# Shaping a minibinder against an LprI-like domain

Let's begin with a tyrosine. It sits on a helix of our target, an LprI-like N-terminal domain-containing lysozyme inhibitor protein from Neisseriaceae, and together with a glutamine and an isoleucine it cradles a phenylalanine from the binder. That binder has 63 residues in three helices. Every structure and outcome we discuss is a computed prediction, and none comes from an experiment.

Here is the target: MQKKIYFLLLFISVNSFAGPGISNDEQLQQLEARYNQTKLQMNRIYHRMQRGMPANEFQWFSTVQRKWIDYRNANCRYYGRSATGQIECLENMNVTRIKEMQEILRNYQ

And here is the starting binder: SAVEEIRRLIAAARELERRGRRREARELYLKAVDVYDSIFNLPPKEAKALIAEIREARKILSR

Structure prediction before any mutation:
């Protein structure tokens, strides 16, 4: 009943490029940190799936995930006119994929 | 290992840069970044140094 308050999903639309004191190098570092955090999150979900799915089904998912990573990399290279655009693409695709992976794992709970 | 491959690519890219072969160096930096983007697991002890190397490669590629 009360738990709906957690929509503290306040979306902090963090302005990655706000603030005149932030150099291009600092902006790139901040974007990389966010992207690296999604890599860690995806890794945690991947291992939860390995533990929670039958071995043959996880083996198939593992194949799909490798193909998905190749697709993500190629897709985000298409935006590769700037490093920031590529990293934002990688992060955004990871966030969406993490949700998909969580939904797949839910089928085995 | 993927970490060793990334380091070999970056070392080779730096050598090509020193020899003035900038376009070939950029190809190896790109490959190193692609390998990094494709791995899930970073050994905790190596992660900080590897992240710094990849950050430098991305800066070179953005010039």
């Amino acid at each position: 009943m009360q738990k709906k308050i957690y929509f503290l999903l306040l979306f902090i639309s963090v302005n990655s490029f706000a603030g005149p004191g932030i150099s291009n190098d600092e902006q790139l570092q901040q974007l990389e940190a966010r992207y690296n955090q999604t890599k860690l999150q995806m890794n945690r979900i991947y291992h939860r799936m390995q533990r929670g799915m039958p071995a043959n089904e996880f083996q198939w998912f593992s194949t799909v995930q490798r193909k998905w990573i190749d697709y993500r990399n190629a897709n985000c290279r298409y935006y590769g006119r700037s490093a920031t655009g590529q990293i934002e693409c990688l992060e955004n695709m990871n966030v969406t994929r993490i949700k998909e992976m969580q939904e797949i794992l839910r089928n085995y709970q | 290992s993927a970490v060793e491959e990334i380091r070999r690519l970056i070392a080779a890219a730096r050598e090509l840069e020193r020899r003035g072969r900038r376009r070939e160096a950029r190809e190896l930096y790109l490959k190193a970044v692609d390998v990094y983007d494709s791995i899930f697991n970073l050994p905790p002890k190596e992660a900080k140094a590897l992240i710094a190397e990849i950050r430098e490669a991305r800066k070179i590629l953005s010039r």

The tyrosine is the target's Tyr46, and its partner is the binder's Phe40, in the loop between helices 2 and 3. Each round makes one or more swaps in the reference, meaning the best design so far, and is judged against it.

## Tyr36→Arg + Asn41→Gln

The binder's Tyr36, on helix 2, hydrogen-bonds to the target's Asn36 and lies against its Lys39, with a backbone hydrogen bond there too. Asn41, in the binder's loop, hydrogen-bonds to the target's His47.

Swapping both is predicted to weaken binding greatly, so we keep the starting design. The complex can no longer be placed reliably. An arginine beside the target's Lys39 might be repelled, but either swap could be responsible.

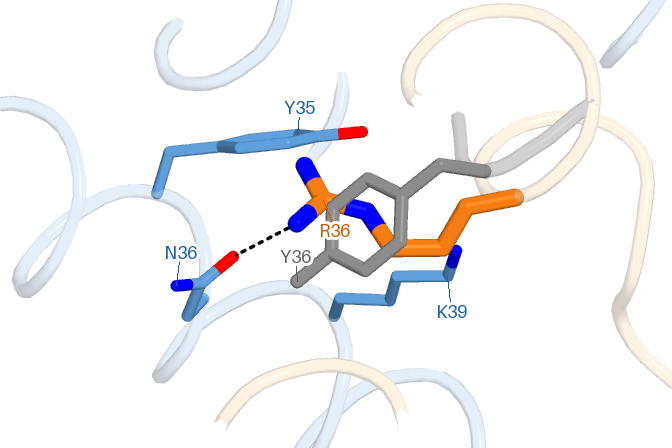
Tyr36→Arg near the target's Tyr35, Asn36 and Lys39, with the old side chain gray, the new one orange and target residues blue. In every panel, a dashed line is a polar contact in that particular model; the discussion ignores those that don't recur across predictions.

## Asp37→Ser + Ile51→Leu

On the binder's helix 2, Asp37 hydrogen-bonds to the target's Tyr35 and has a backbone hydrogen bond with its Arg72. Ile51, on helix 3, just grazes the target's Asn36.

This pair is predicted to bind far worse and is dropped. Again, no trustworthy pose emerges. Serine lacks aspartate's reach and charge, which makes it a plausible culprit, though we cannot separate it from the leucine.

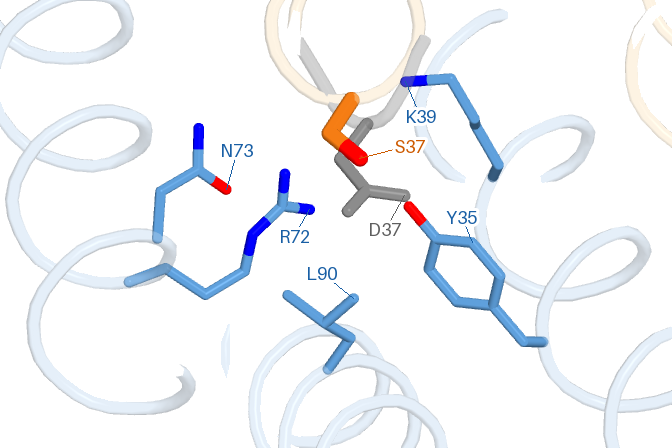
Asp37→Ser among the target's Tyr35, Lys39, Arg72, Asn73 and Leu90.

## Leu28→Lys + Ile54→Leu

Neither Leu28, on the binder's helix 2, nor Ile54, on helix 3, keeps any regular contact with the target.

Together the swaps are predicted to strengthen binding, and both enter the reference. The new residues make no lasting contact either, but the pose shifts. The binder's Leu30 now meets the target's Lys4, Asn41 meets Tyr46, and Leu42 gains a backbone hydrogen bond with Asn43. Meanwhile, the binder's Arg55 leaves the target's Gln29, and Lys59 loses its salt bridge to Asp25. Perhaps the helices settle differently, but we cannot credit either swap alone.

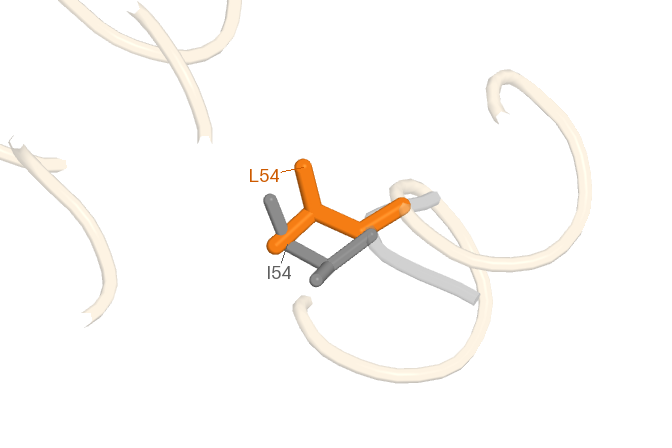
Ile54→Leu, with the old binder overlaid on the new pose and no target residue near enough to draw.

## Ser38→Asn

Now look at the end of the binder's helix 2, where Ser38 hydrogen-bonds to the target's Asn73 and has a backbone hydrogen bond with its Arg66.

With asparagine, the design is predicted to bind worse, so serine stays. The bond to Asn73 survives, while the one to Arg66 goes. A larger side chain may keep the backbone from approaching closely.

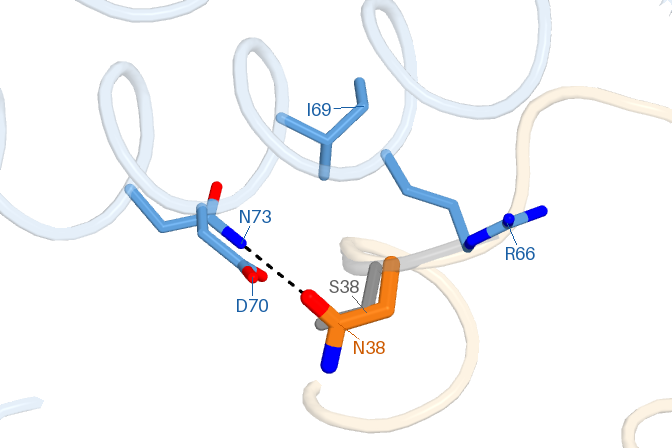
Ser38→Asn beside the target's Arg66, Ile69, Asp70 and Asn73.

## Ser38→Phe

The same serine, bonded to the target's Arg66 and Asn73, now gives way to an aromatic ring.

This is predicted to weaken binding, and the reference stands. In a different pose, phenylalanine rests against the target's Arg66 and Ile69 but makes neither hydrogen bond. Taken with asparagine, this suggests a spot suited to something small and polar.

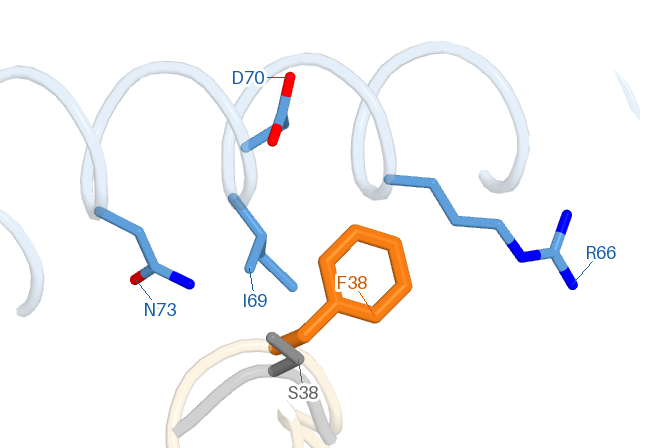
Ser38→Phe with the target's Arg66, Ile69, Asp70 and Asn73.

## Val33→Ile

Val33, on the binder's helix 2, leans against Lys4 near the target's N-terminus. Isoleucine adds just one carbon.

The variant is predicted to bind worse and is set aside. Position 33 loses its contact as the pose shifts. The binder's Arg55 and Arg58 gain contacts, but Leu30 leaves the target's Lys4, Ile51 leaves Leu40, and Leu42 loses a backbone hydrogen bond with His47. A small size change may be enough to reseat the binder.

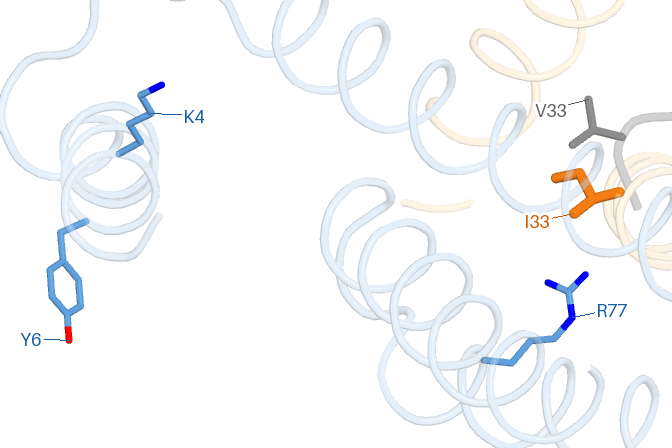
Val33→Ile near the target's Lys4, Tyr6 and Arg77.

## Ala57→Val

Ala57 lies on the binder's helix 3, with no persistent target contact.

Valine here is predicted to weaken binding, so we retain alanine. It finds no partner either, and the binder's Arg58 next door loses touch with the target's Gln29. The effect may be indirect, since valine's branched side chain suits a helix less well.

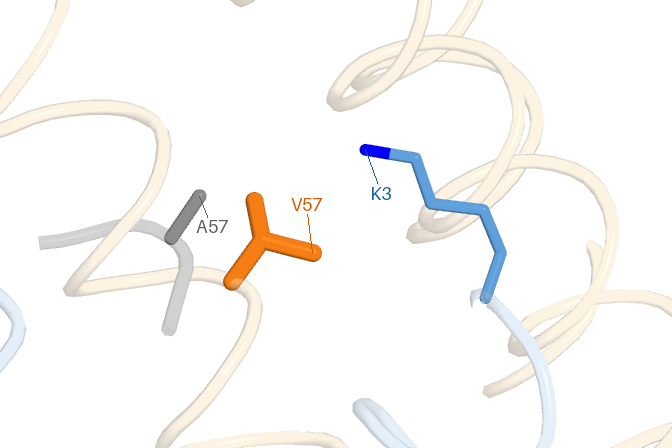
Ala57→Val with the target's Lys3.

## Leu30→Glu

Back on the binder's helix 2, Leu30 rests against the target's Lys4. This swap trades a hydrophobic side chain for a negative one.

The result is predicted to bind worse, and leucine remains. Glutamate forms no stable salt bridge with that lysine. The pose shifts, separating the binder's Arg58 from the target's Gln29 and Leu61 from Phe7. A nearby opposite charge, it seems, does not guarantee a useful pairing.

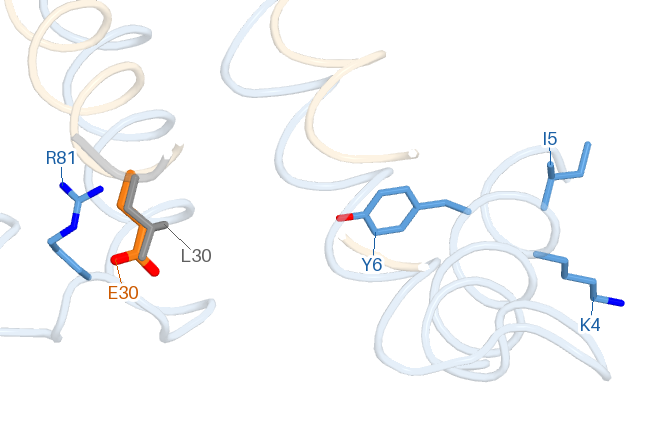
Leu30→Glu near the target's Lys4, Ile5, Tyr6 and Arg81.

## Asp34→Phe + Ile51→Val

In the current reference, Asp34 on the binder's helix 2 only brushes the target's Arg77, while Ile51 on helix 3 sits against the target's Asn36 and Leu40.

The combination is predicted to weaken binding, and neither swap is kept. Phenylalanine lies along Arg77, with a backbone hydrogen bond, and valine retains isoleucine's partners. Yet the pose shifts, and the binder's Leu30 and Leu61 lose the target's Lys4 and Phe7. We cannot tell which swap is costly.

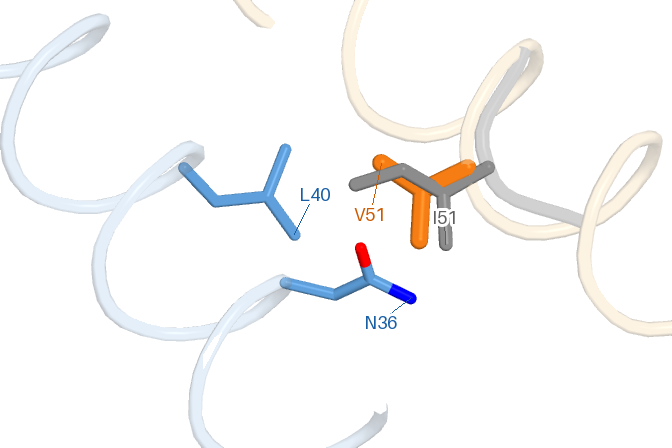
Ile51→Val beside the target's Asn36 and Leu40.

## Arg58→Val

The binder's Arg58, on helix 3, forms salt bridges with the target's Asp25 and Glu32 and touches its Phe7 and Gln29.

Valine is predicted to weaken binding sharply, and arginine stays. The new residue holds no target contact. The binder's Leu42 also loses its backbone bond with the target's Asn43, and Leu61 leaves Phe7. Most likely this acidic patch needs a long, positive side chain.

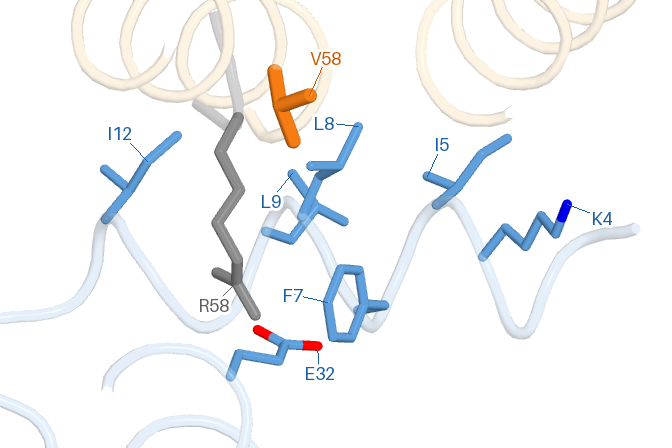
Arg58→Val with target residues including Lys4, Phe7, Leu8 and Glu32.

## Phe40→Trp

We return to the binder's loop, where Phe40 nestles among the target's Tyr46, Gln65, Arg66 and Ile69.

With tryptophan, the design is predicted to bind much worse, so it is discarded. The larger ring touches the same residues, although the binder's Arg58 loses the target's Gln29 and Leu61 loses Phe7. The local contacts do not explain so large a drop. Possibly the pocket fits phenylalanine too closely to take more bulk.

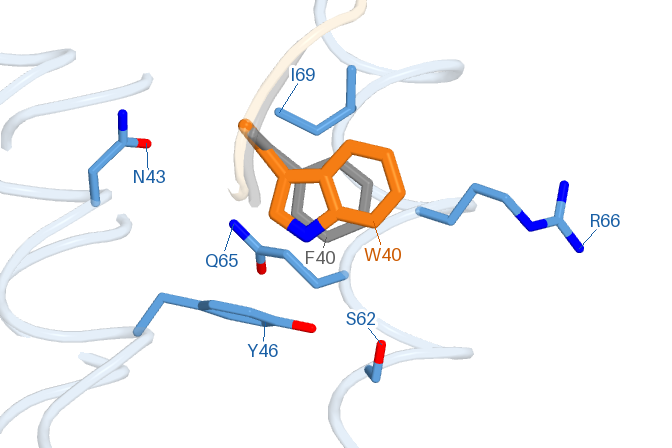
Phe40→Trp among the target's Asn43, Tyr46, Ser62, Gln65, Arg66 and Ile69.

## Val33→Ala

Here the binder's Val33, still against the target's Lys4, is made smaller.

Alanine is predicted to weaken binding, leaving the reference unchanged. The contact disappears, the pose shifts, and the binder's Leu30, Arg58 and Leu61 part from the target's Lys4, Gln29 and Phe7, respectively. Since both larger and smaller residues fare worse, valine's size may help seat helix 2.

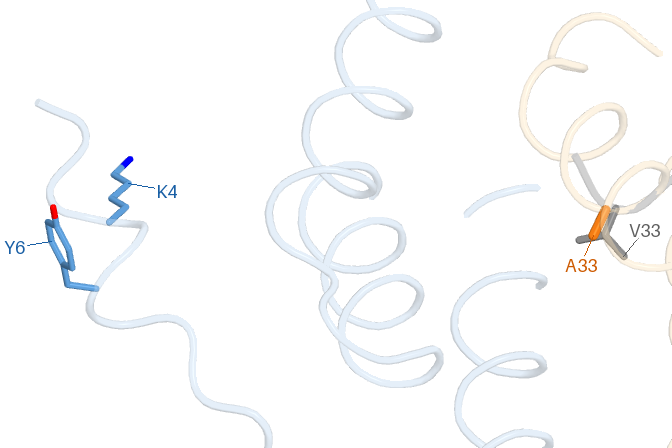
Val33→Ala near the target's Lys4 and Tyr6.

## Asn41→Asp

The binder's loop residue Asn41 lies against the target's Tyr46 and has a backbone hydrogen bond with its His47. Aspartate has nearly the same shape, plus a negative charge.

This design is predicted to bind better and becomes the reference. Both contacts persist, while a shift in pose takes the binder's Leu30 and Leu61 away from the target's Lys4 and Phe7. No new contact accounts for the gain. The charge may suit a site containing the target's Lys39 and Arg66. Notice, too, that those N-terminal contacts appear dispensable, so their loss alone is a weak explanation for earlier declines.

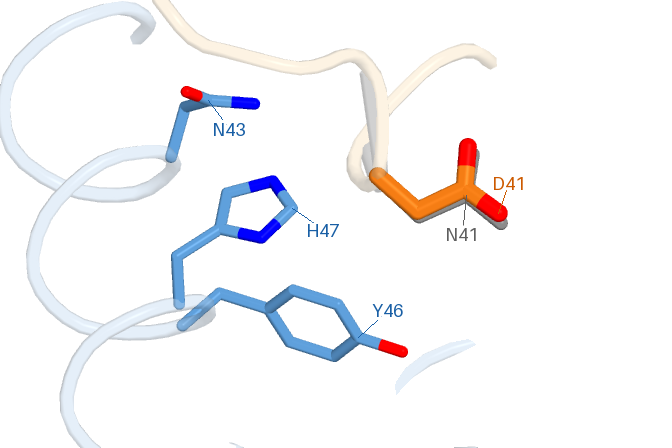
Asn41→Asp beside the target's Asn43, Tyr46 and His47.

## Tyr36→Asn

The binder's Tyr36 still hydrogen-bonds to the target's Asn36 and meets Lys39 through both packing and a backbone hydrogen bond.

Asparagine is predicted to strengthen binding, and we carry it forward. It keeps only the backbone bond with Lys39. The binder's Ile39 loses its own backbone bond to that lysine, but Phe40 gains one with the target's Asn43. A smaller, neutral side chain may let the loop settle more favorably, something the long, charged arginine tried earlier might not allow.

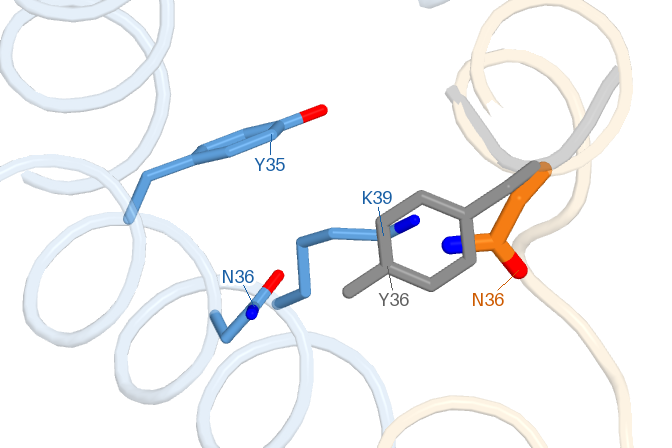
Tyr36→Asn near the target's Tyr35, Asn36 and Lys39.

## Phe40→Ile

The binder's Phe40 now combines that bond to the target's Asn43 with its seat among Tyr46, Gln65, Arg66 and Ile69.

Isoleucine is predicted to weaken binding severely, so phenylalanine stays. The packing partners remain, but the Asn43 bond goes, as does the backbone bond between the binder's Asn36 and the target's Lys39. Set beside tryptophan, this suggests that the pocket selects for size and shape as well as hydrophobicity.

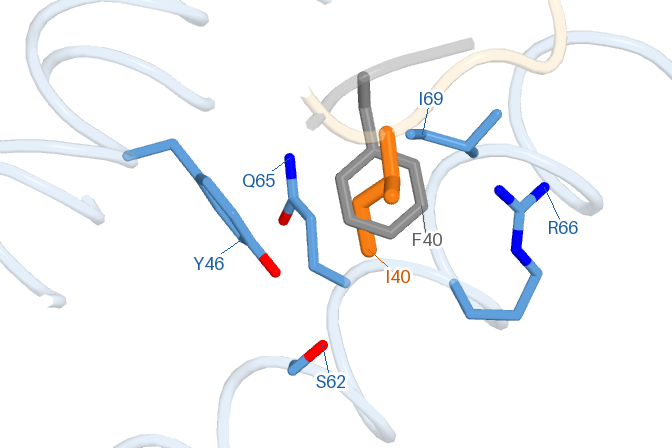
Phe40→Ile among the target's Tyr46, Ser62, Gln65, Arg66 and Ile69.

## Arg58→Phe

In this reference, the binder's Arg58 pairs with the target's Asp25 and Glu32 while lying along Gln29 and Glu32.

The phenylalanine variant is predicted to bind far worse and is not adopted. The salt bridges vanish, leaving a glancing contact with Gln29. Neither a small nor a large hydrophobic residue substitutes here, which points to the charge as important.

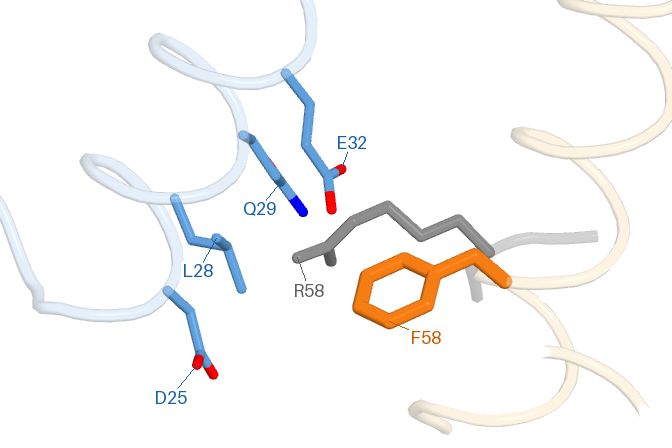
Arg58→Phe facing the target's Asp25, Leu28, Gln29 and Glu32.

## What this target wants

The best design carries Leu28→Lys + Tyr36→Asn + Asn41→Asp + Ile54→Leu. It is predicted to bind far better than the start, with a confidently modelled interface.

Its sequence is: SAVEEIRRLIAAARELERRGRRREAREKYLKAVDVNDSIFDLPPKEAKALIAELREARKILSR

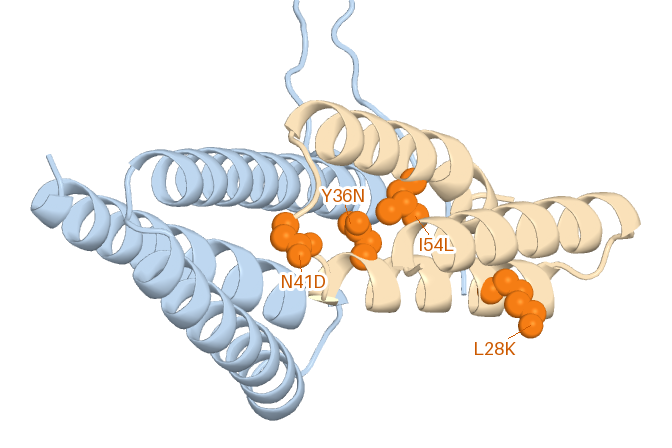
The final complex, with the target pale blue, the binder pale orange and the side chains that differ from the start as orange spheres.

The predictions favor two anchors on the binder: phenylalanine at 40, in the pocket by the target's Tyr46 and Ile69, and arginine at 58, reaching the target's Asp25 and Glu32.

Around the first anchor, they favor compact polar residues on the binder: asparagine at 36, serine at 38 and aspartate at 41. The binder's Asp37, bonded to the target's Tyr35 and Arg72, and Ile51, against its Asn36 and Leu40, look worth keeping, though neither was tested alone. The binder's Leu42 adds backbone bonds with the target's Asn43 and His47, while Pro44 and Lys48 rest against His47 and Leu40, respectively.

Away from the core, the predictions favor leaving the binder's Leu30, Val33 and Ala57 alone, and keeping Lys28 and Leu54 as a pair. Above all, they argue against extra bulk at 38, a larger or differently shaped side chain at 40, and a hydrophobic residue in place of the charge at 58.